Mutating a nanobody against homoserine O-acetyltransferase

The target was homoserine O-acetyltransferase from Lactobacillaceae, an enzyme that transfers an acetyl group to homoserine. The binder was a 123-residue nanobody, numbered here sequentially rather than by an antibody scheme. All structures and binding outcomes below were computer predictions, not measurements.

Target sequence: MGCINILNGFSNNQHPAQDNAINLLVYNLMPNRLETEHQIISVLKRTPHNFNITFCRMASHHFRHADGGIIQKYATLAEIEQNHFDALLVTGAPLDQKKFTEVDYWEEFKKLLIWRKTHVKTSLFNCWSAWAAGSLDQILSGQALSNKICGVYRSNGFTMPHSRYFKIPTKAVSKSARILAEDAQIGATIVFDPRHNSYYLAGHFEYGTRTLAEEYQRDIQRGLNPQVPANYFDNQQRPHNTWQQSATKFYRQWLQQFSTN

Starting nanobody: QVQLQESGGGLVQPGGSLRLSCAASGDFLGIVAAGWYRQAPGHQRELVAVKINFFPADYTESVKGRFTISRDNARKMVYLQMNSLKPEDTAVYYCNAHPLLLPGGRYVVEEYWGQGTQVTVSS

Predicted starting complex, target first:
């Protein structure tokens, strides 16, 4: 497999940038920064490419608790805005029960969307970020849900874990965009906008085997009475990762645009 | 500037085959999406087939199993193989593409259309 050069972040491996590598910018908006870094790196390792990874944060985000070192470890857009990247990946965030304008970094998120159109060849937006970016790009809208979509679903040859309080109704996707995967119950799950070379994933290909189980246990401990994640536990109530091949397939297909011949 | 030029249209009998070609010329890094549309007299232009980057192609229902879109990136070509043609396939066929450009060092994706090629399936 290829070499992964992690230029900053909690997983920084002190490898220098490599000239024949994909320059990947990752906006990690998830609360467990290191876990999400490892999830993304694990998927990238299953592709044949070399990567130079830069992790980025929203400079205007206000931390209620200690920042965990992210201010020192992650870049901001202002620090890298003169650079070009091959790919942008924007993670989900636990914001799908807020209005967009209630998000403290909403104006900076809009700035990122504008900036990427000229500085990034291709973009991938996950979960809440797919909803937010797709709405700003005017190619989809989301429907807020009172009950969480939580579990593992297969559509159009892709198996994907989901954990979200929204769906993207198929009829709410613009004719200028393309639906690569959809389900009658949970809506569009993979959308592509050719005008911005951008992919919008409603779920989380990067999730590890235990990620949904950990979220489920967290919600129980908080007294939230969560639903059991669908299609996830086996007959002995053990987590079962059924999406690893789909995650690898998607990332290989997405990044094949950087293969030489 | 990118230009798209179709060829391969013509008159064919029902059950016959044609292969449409679309040549893309100009300065671009690659094609992020390519497709074929068609327009019969008195009808709106409709999608026939689309190929997005390296994902599997997608087709309108009425042509599934009969038509195949393909690309040759080295030759900058997009093809539509049309088999088992029916009179209702009669239309002008348009090539559509979204090339990735780099004018002045900035990425831009723009949409281009060909001028169309007539396909006539005799009744």
């Amino acid at each position: 497999m290829g070499c992964i050069n992690i230029l900053n972040g909690f997983s920084n491996n002190q490898h220098p940038a490599q000239d024949n590598a994909i320059n990947l910018l990752v906006y990690n908006l998830m609360p467990n920064r290191l876990e999400t870094e490892h999830q993304i790196i694990s998927v990238l390792k299953r592709t044949p490419h070399n990567f130079n990874i830069t992790f980025c944060r929203m400079a205007s985000h206000h931390f209620r608790h200690a920042d965990g070192g992210i201010i020192q470890k992650y870049a901001t857009l202002a620090e890298i805005e003169q650079n070009h990247f091959d790919a942008l990946l924007v993670t989900g965030a636990p914001l799908d029960q807020k209005k967009f304008t209630e998000v403290d970094y909403w104006e900076e998120f809009k700035k990122l969307l504008i900036w990427r159109k000229t500085h990034v060849k291709t973009s991938l937006f996950n979960c809440w970020s797919a909803w937010a970016a797709g709405s700003l790009d005017q190619i989809l809208s989301g429907q807020a849900l009172s009950n969480k979509i939580c579990g593992v679903y297969r559509s159009n040859g892709f198996t994907m874990p989901h954990s979200r309080y929204f769906k993207i109704p198929t009829k709410a996707v613009s004719k200028s965009a393309r639906i690569l995967a959809e389900d009658a119950q949970i809506g569009a799950t993979i959308v592509f906008d050719p005008r911005h070379n951008s992919y919008y994933l409603a779920g989380h290909f990067e999730y590890g085997t235990r990620t949904l189980a950990e979220e489920y246990q967290r919600d129980i401990q908080r007294g939230l009475n969560p639903q059991v994640p669908a299609n996830y536990f086996d007959n002995q109530q053990r987590p079962h990762n059924t999406w690893q091949q789909s995650a690898t397939k998607f990332y290989r297909q997405w990044l094949q645009q950087f293969s030489t011949n | 500037q990118v230009q798209l030029q179709e060829s391969g249209g013509g008159l064919v009998q029902p059950g016959g085959s044609l292969r449409l070609s679309c040549a893309a010329s100009g300065d671009f890094l690659g094609i992020v999406a390519a497709g074929w549309y068609r327009q019969a007299p008195g009808h709106q232009r409709e999608l026939v087939a689309v190929k997005i980057n390296f994902f599997p192609a997608d087709y309108t229902e009425s042509v599934k199993g009969r038509f195949t879109i393909s690309r040759d990136n080295a030759r900058k070509m997009v093809y539509l193989q049309m088999n088992s043609l029916k009179p209702e396939d009669t239309a002008v066929y348009y090539c559509n593409a979204h090339p990735l450009l780099l004018p002045g060092g900035r990425y831009v994706v723009e949409e281009y259309w060909g001028q169309g090629t007539q396909v006539t399936v005799s009744s």

The site spanned helices, strands and loops of the target. The binder's CDR2 placed Phe55 among the target's Phe158, Leu180, Tyr199, Phe250, Gln253 and Trp254, a largely aromatic pocket. CDR3 lay along the target's His84 and Thr118 to Lys121, and also reached Pro194 and Arg195. CDR1 touched the target's Asn197, and framework Tyr37 hydrogen-bonded to its Arg178.

Every mutation was in the binder, and each candidate was compared with the parent, meaning the best design up to that point.

1. L100W with Y107I scored far below the parent. In CDR3, Leu100 had rested against the target's Lys121, while Tyr107 had contacted His84 and Thr118 to Lys121, with a backbone-to-backbone hydrogen bond to Thr118. The candidate could not be placed reliably on the target. Added bulk at 100 or the lost ring at 107 could have been responsible.

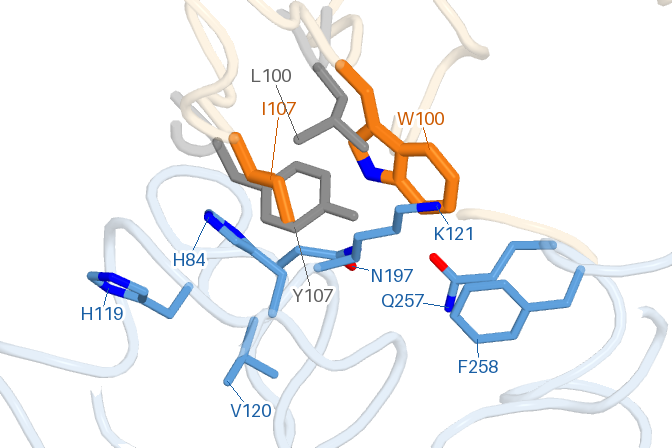
Y107I and L100W near the target's His84, His119, Val120 and Lys121, with old side chains in gray, new ones in orange and target residues in blue. In every panel, a dashed line is a polar contact in that particular model; the text counts only contacts that most of the models share.

2. F54S ranked about level with the parent, which was retained. Phe54 in CDR2 had leaned on the target's helical Gln256 and Gln257. Serine still touched Gln256 and hydrogen-bonded to the Gln253 backbone, so a new polar contact may have offset the missing ring.

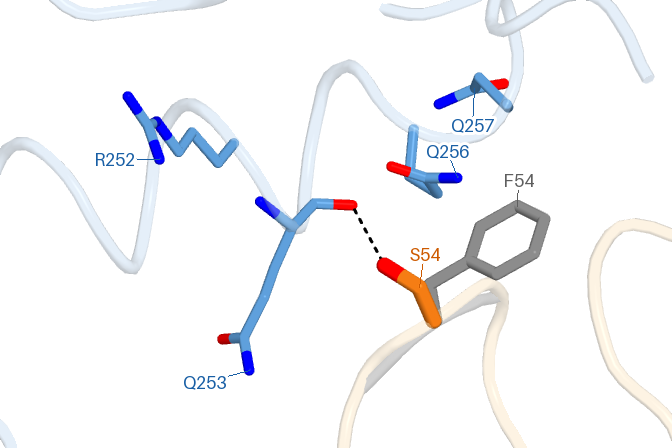
F54S beside the target's Gln253, Gln256 and Gln257.

3. With F55Y, the candidate was expected to be a much weaker binder. Phe55 had occupied the target's aromatic pocket, and the tyrosine version gave no trustworthy binding arrangement. The only addition was a hydroxyl, which suggested that the pocket lacked either room or a hydrogen-bonding partner for it.

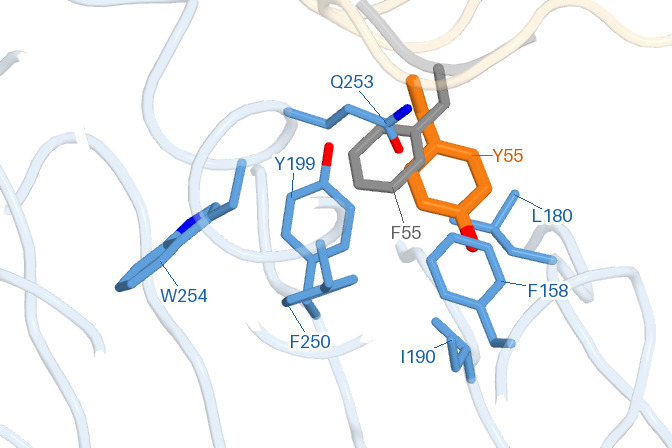
F55Y among the target's Phe158, Leu180, Tyr199, Phe250 and Trp254.

4. H98Y scored above the parent and was carried forward. Both histidine and tyrosine at this CDR3 position lay against the target's Pro194 and Arg195. Since the partners were unchanged, the contacts alone did not explain the gain, though a larger ring may have covered the proline and the arginine's carbon chain more fully.

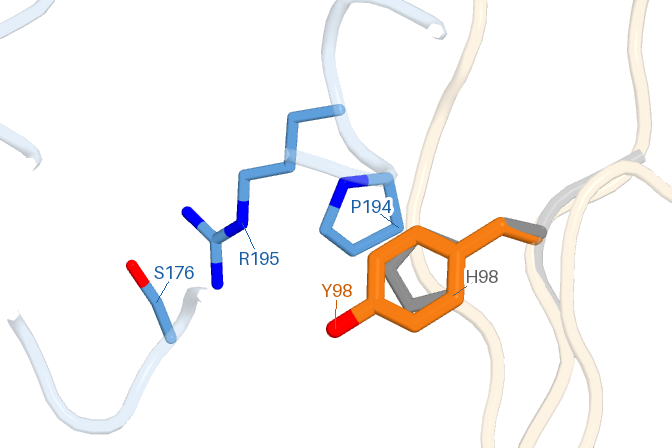
H98Y next to the target's Pro194 and Arg195.

5. F55L with Y107F ranked far lower than the parent. The model found no dependable placement to replace the old contacts, those of Phe55 in the target's pocket and Tyr107 around Thr118 to Lys121. Leucine might have underfilled the pocket, or the hydroxyl at 107 might have mattered, but the pair could not distinguish these explanations.

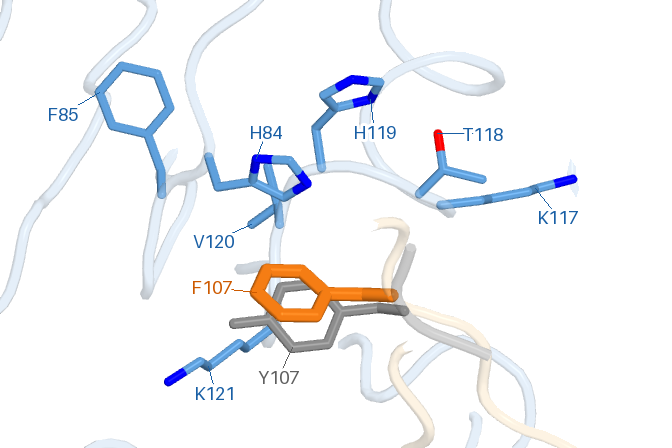
Y107F near the target's His84 and Thr118 to Lys121.

6. I52L was predicted to make a much weaker binder. Ile52 in CDR2 had sat against Arg178 and Phe192 on the target's strands, and with leucine the complex became uncertain. The two side chains have the same size and similar hydrophobicity, so shape was the likely issue: isoleucine branches right beside the backbone, leucine one carbon farther out.

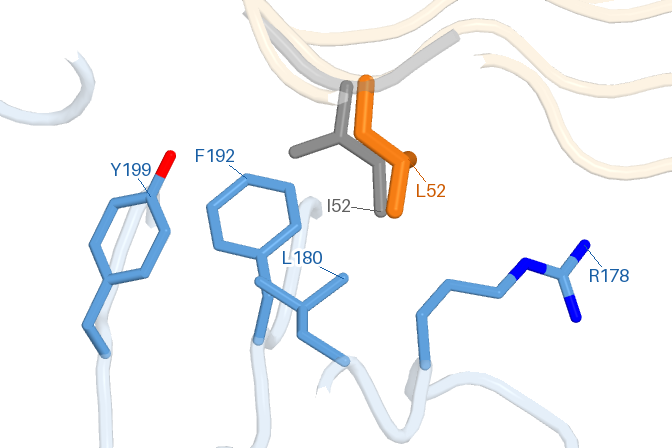
I52L by the target's Arg178, Leu180 and Phe192.

7. F54Y with G105N ranked higher and became the parent. Tyr54 kept the contacts with the target's Gln256 and Gln257, and Asn105 in CDR3 kept glycine's backbone hydrogen bond to His84. The binder's Leu100 lost touch with Lys121. A hydroxyl could suit the polar glutamines, but no new contact accounted for the gain, and neither mutation was tested alone.

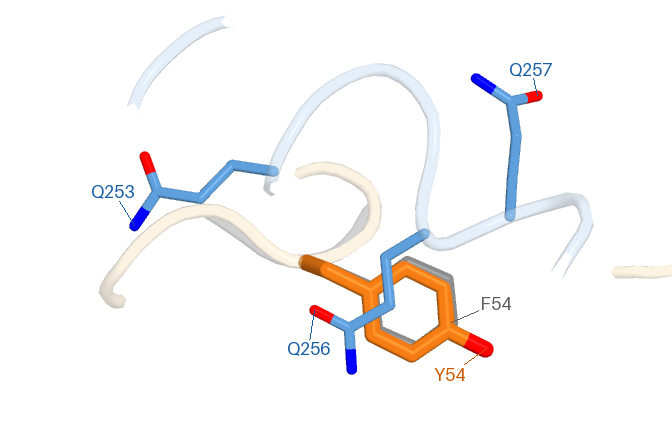
F54Y alongside the target's Gln253, Gln256 and Gln257.

8. Y98K with Y107R scored well below the parent, by a large margin. The nanobody adopted a different pose, in which Lys98 left the target's Pro194 and Arg195 and only grazed Gln217 and Gln221, while Arg107 had no lasting partner. Two rings had become flexible, positive side chains, plausibly a poor match for surfaces bearing the target's Arg195 and Lys121.

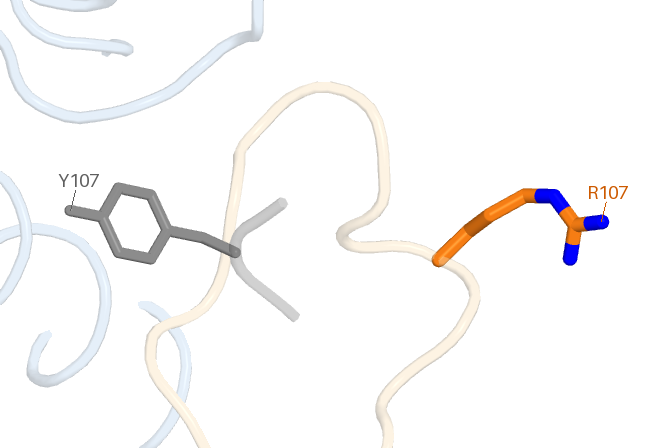
Y107R with the old binder laid onto the new pose, where no target residue is close enough to be drawn.

9. For N53L with Y107N, the prediction was a far weaker binder. Asn53 in CDR2 had hydrogen-bonded to the target's Asn197 and Tyr199, whereas leucine simply lay against Gln257. Asn107 only brushed the target's Lys117 and Thr118, and the binder's Asn105 lost its bond to His84. Gains elsewhere, including a backbone bond from the binder's Val108 to Lys117, evidently did not compensate. Either mutation could have driven the drop.

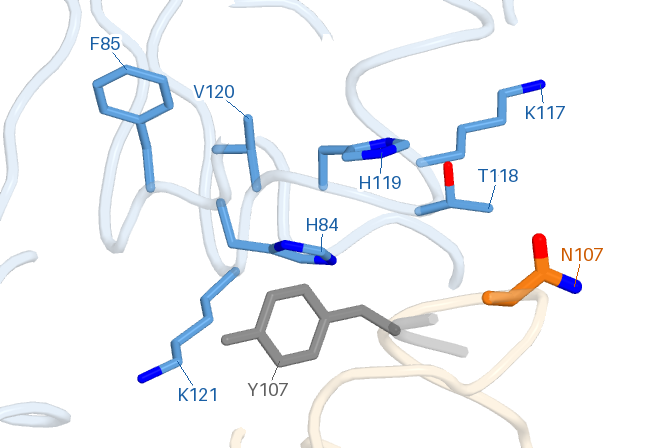
Y107N near the target's His84 and Lys117 to Lys121.

10. L102R left the ranking essentially unchanged and was not kept. Leu102 in CDR3 had no consistent contact with the target, and arginine just skimmed His84. The binder's Leu100 regained Lys121 without evident benefit. Position 102 seemed too peripheral for this swap to matter.

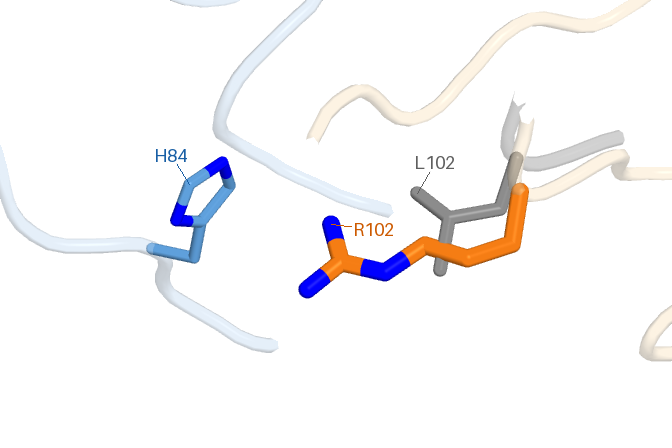
L102R near the target's His84.

11. I52V scored on a par with the parent, so isoleucine stayed. Valine preserved the contacts with the target's Arg178 and Phe192 and also met Leu180, while the binder's Leu100 again reached Lys121. Valine shares isoleucine's branching next to the backbone, which could explain why it was tolerated when leucine was not.

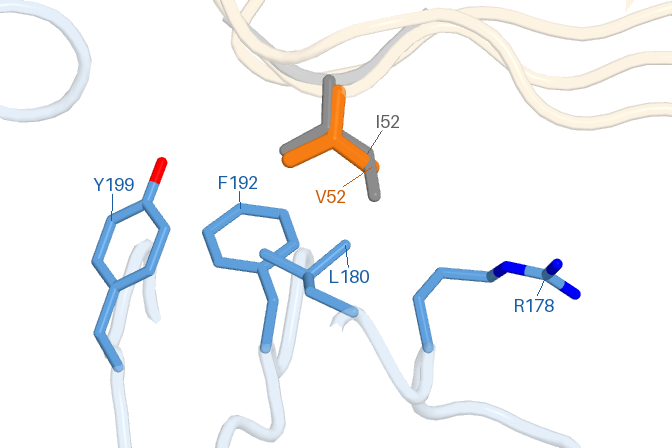
I52V by the target's Arg178, Leu180 and Phe192.

12. V50Q with I52W ranked lower than the parent. In CDR2, Val50 had faintly touched the target's Arg178, and glutamine found no regular partner. Trp52 retained Arg178 and Phe192 and extended to Pro194, which the binder's Tyr98 no longer contacted. The bulky indole may have crowded Tyr98 away, although the effect of Gln50 could not be separated.

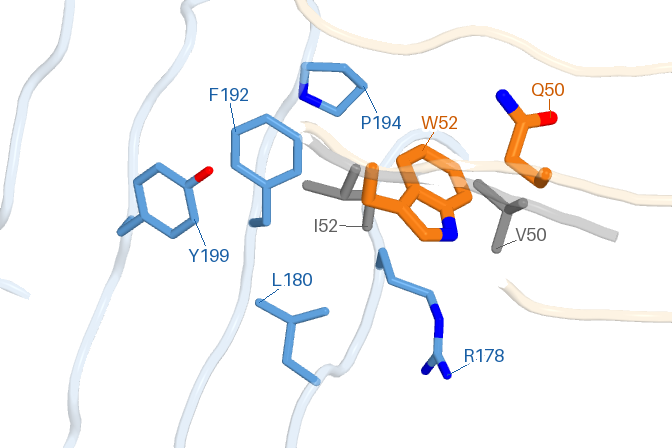
I52W and V50Q near the target's Arg178, Phe192 and Pro194.

13. A33L was expected to be a stronger binder and took over as parent. Ala33 in CDR1 had scarcely reached the target's Phe192 and Pro194. Leucine settled against Pro194, as did the neighbouring binder residue Val32. The longer nonpolar side chain probably filled spare room over this hydrophobic patch.

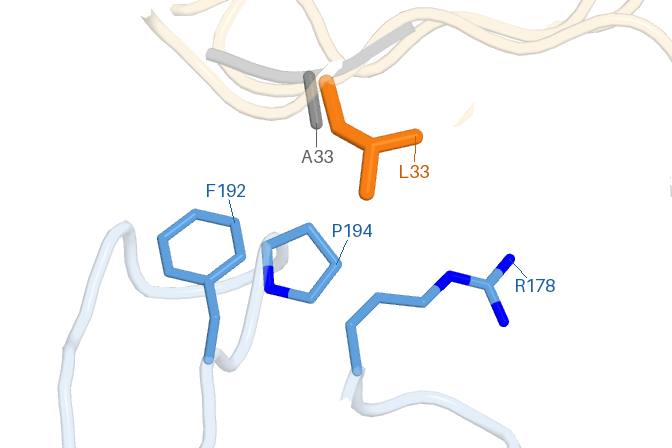
A33L facing the target's Phe192 and Pro194.

14. N53Q ranked neither higher nor lower to any real extent, and the parent stood. Asparagine had hydrogen-bonded to the target's Asn197 and Tyr199. Glutamine, one carbon longer, kept Tyr199 and exchanged Asn197 for Gln257. Either amide apparently could satisfy this polar spot.

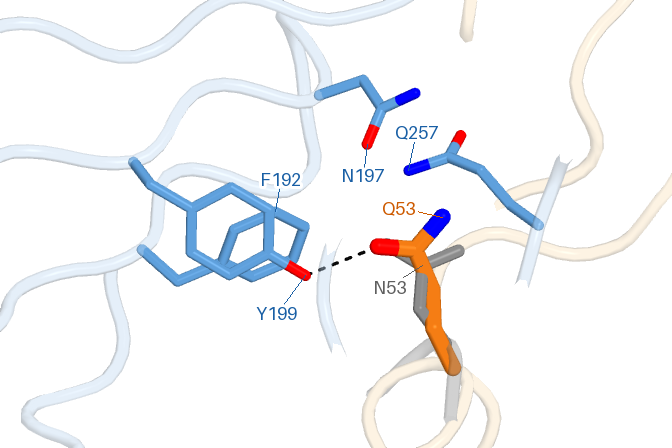
N53Q among the target's Asn197, Tyr199 and Gln257.

15. N53I scored below the parent. Isoleucine could not make the side-chain hydrogen bonds to the target's Asn197 and Tyr199 and formed no persistent contact in their place. The binder's Leu33 gained Phe192 and Ile52 gained Leu180, but both had also done so with N53Q, pointing to the lost amide as the likely cost.

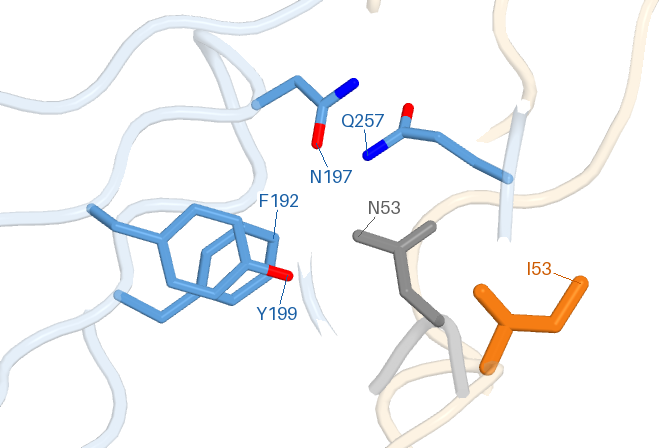
N53I among the target's Asn197, Tyr199 and Gln257.

16. With Y107H, the candidate ranked far lower. Histidine held none of tyrosine's contacts with the target's His84 and Thr118 to Lys121, including the backbone bond to Thr118, and the binder's Asn105 also lost its bond to His84. The smaller, more polar ring seemed unable to hold this part of CDR3 in place.

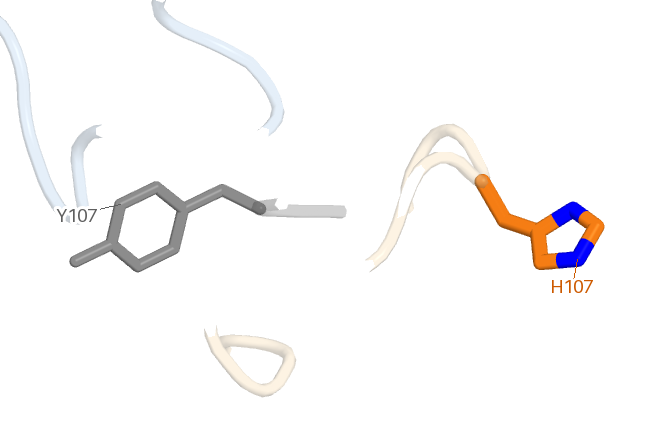
Y107H with the old binder laid onto the new pose, where no target residue is close enough to be drawn.

The best design overall was candidate 13, carrying A33L, F54Y, H98Y and G105N. It ranked far higher than the starting nanobody, and its interface was predicted with confidence.

Final sequence: QVQLQESGGGLVQPGGSLRLSCAASGDFLGIVLAGWYRQAPGHQRELVAVKINYFPADYTESVKGRFTISRDNARKMVYLQMNSLKPEDTAVYYCNAYPLLLPGNRYVVEEYWGQGTQVTVSS

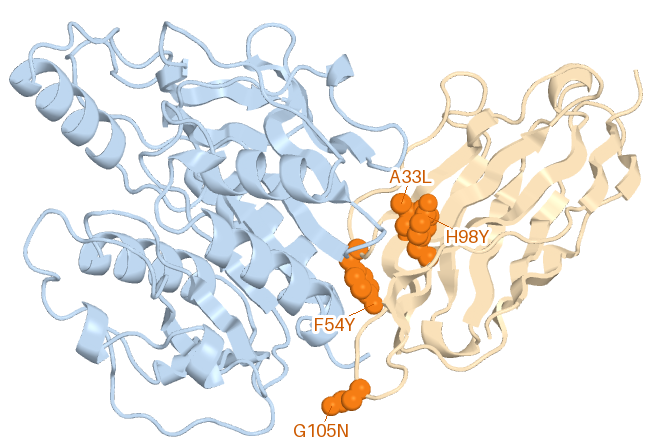
The whole final complex, with the target in pale blue, the binder in pale orange and side chains that differ from the start as orange spheres.

For this target, the predictions favored a binder anchored by Phe55 in the aromatic pocket and Tyr107 along the target's Thr118 to Lys121. Every candidate that altered either fell sharply, though only F55Y and Y107H were tested alone. Between these anchors, they favored isoleucine or valine at binder position 52 against Arg178 and Phe192, an amide at 53 bonding to Tyr199, and Leu33 and Tyr98 covering Pro194. Positions 54 and 102 were more forgiving, and Tyr54 and Asn105 were supported only as a pair. The mutations to avoid were an added hydroxyl at 55, leucine at 52, a hydrophobic replacement at 53 and a smaller ring at 107, along with the combinations that put tryptophan at 52 or positive charges at 98 and 107.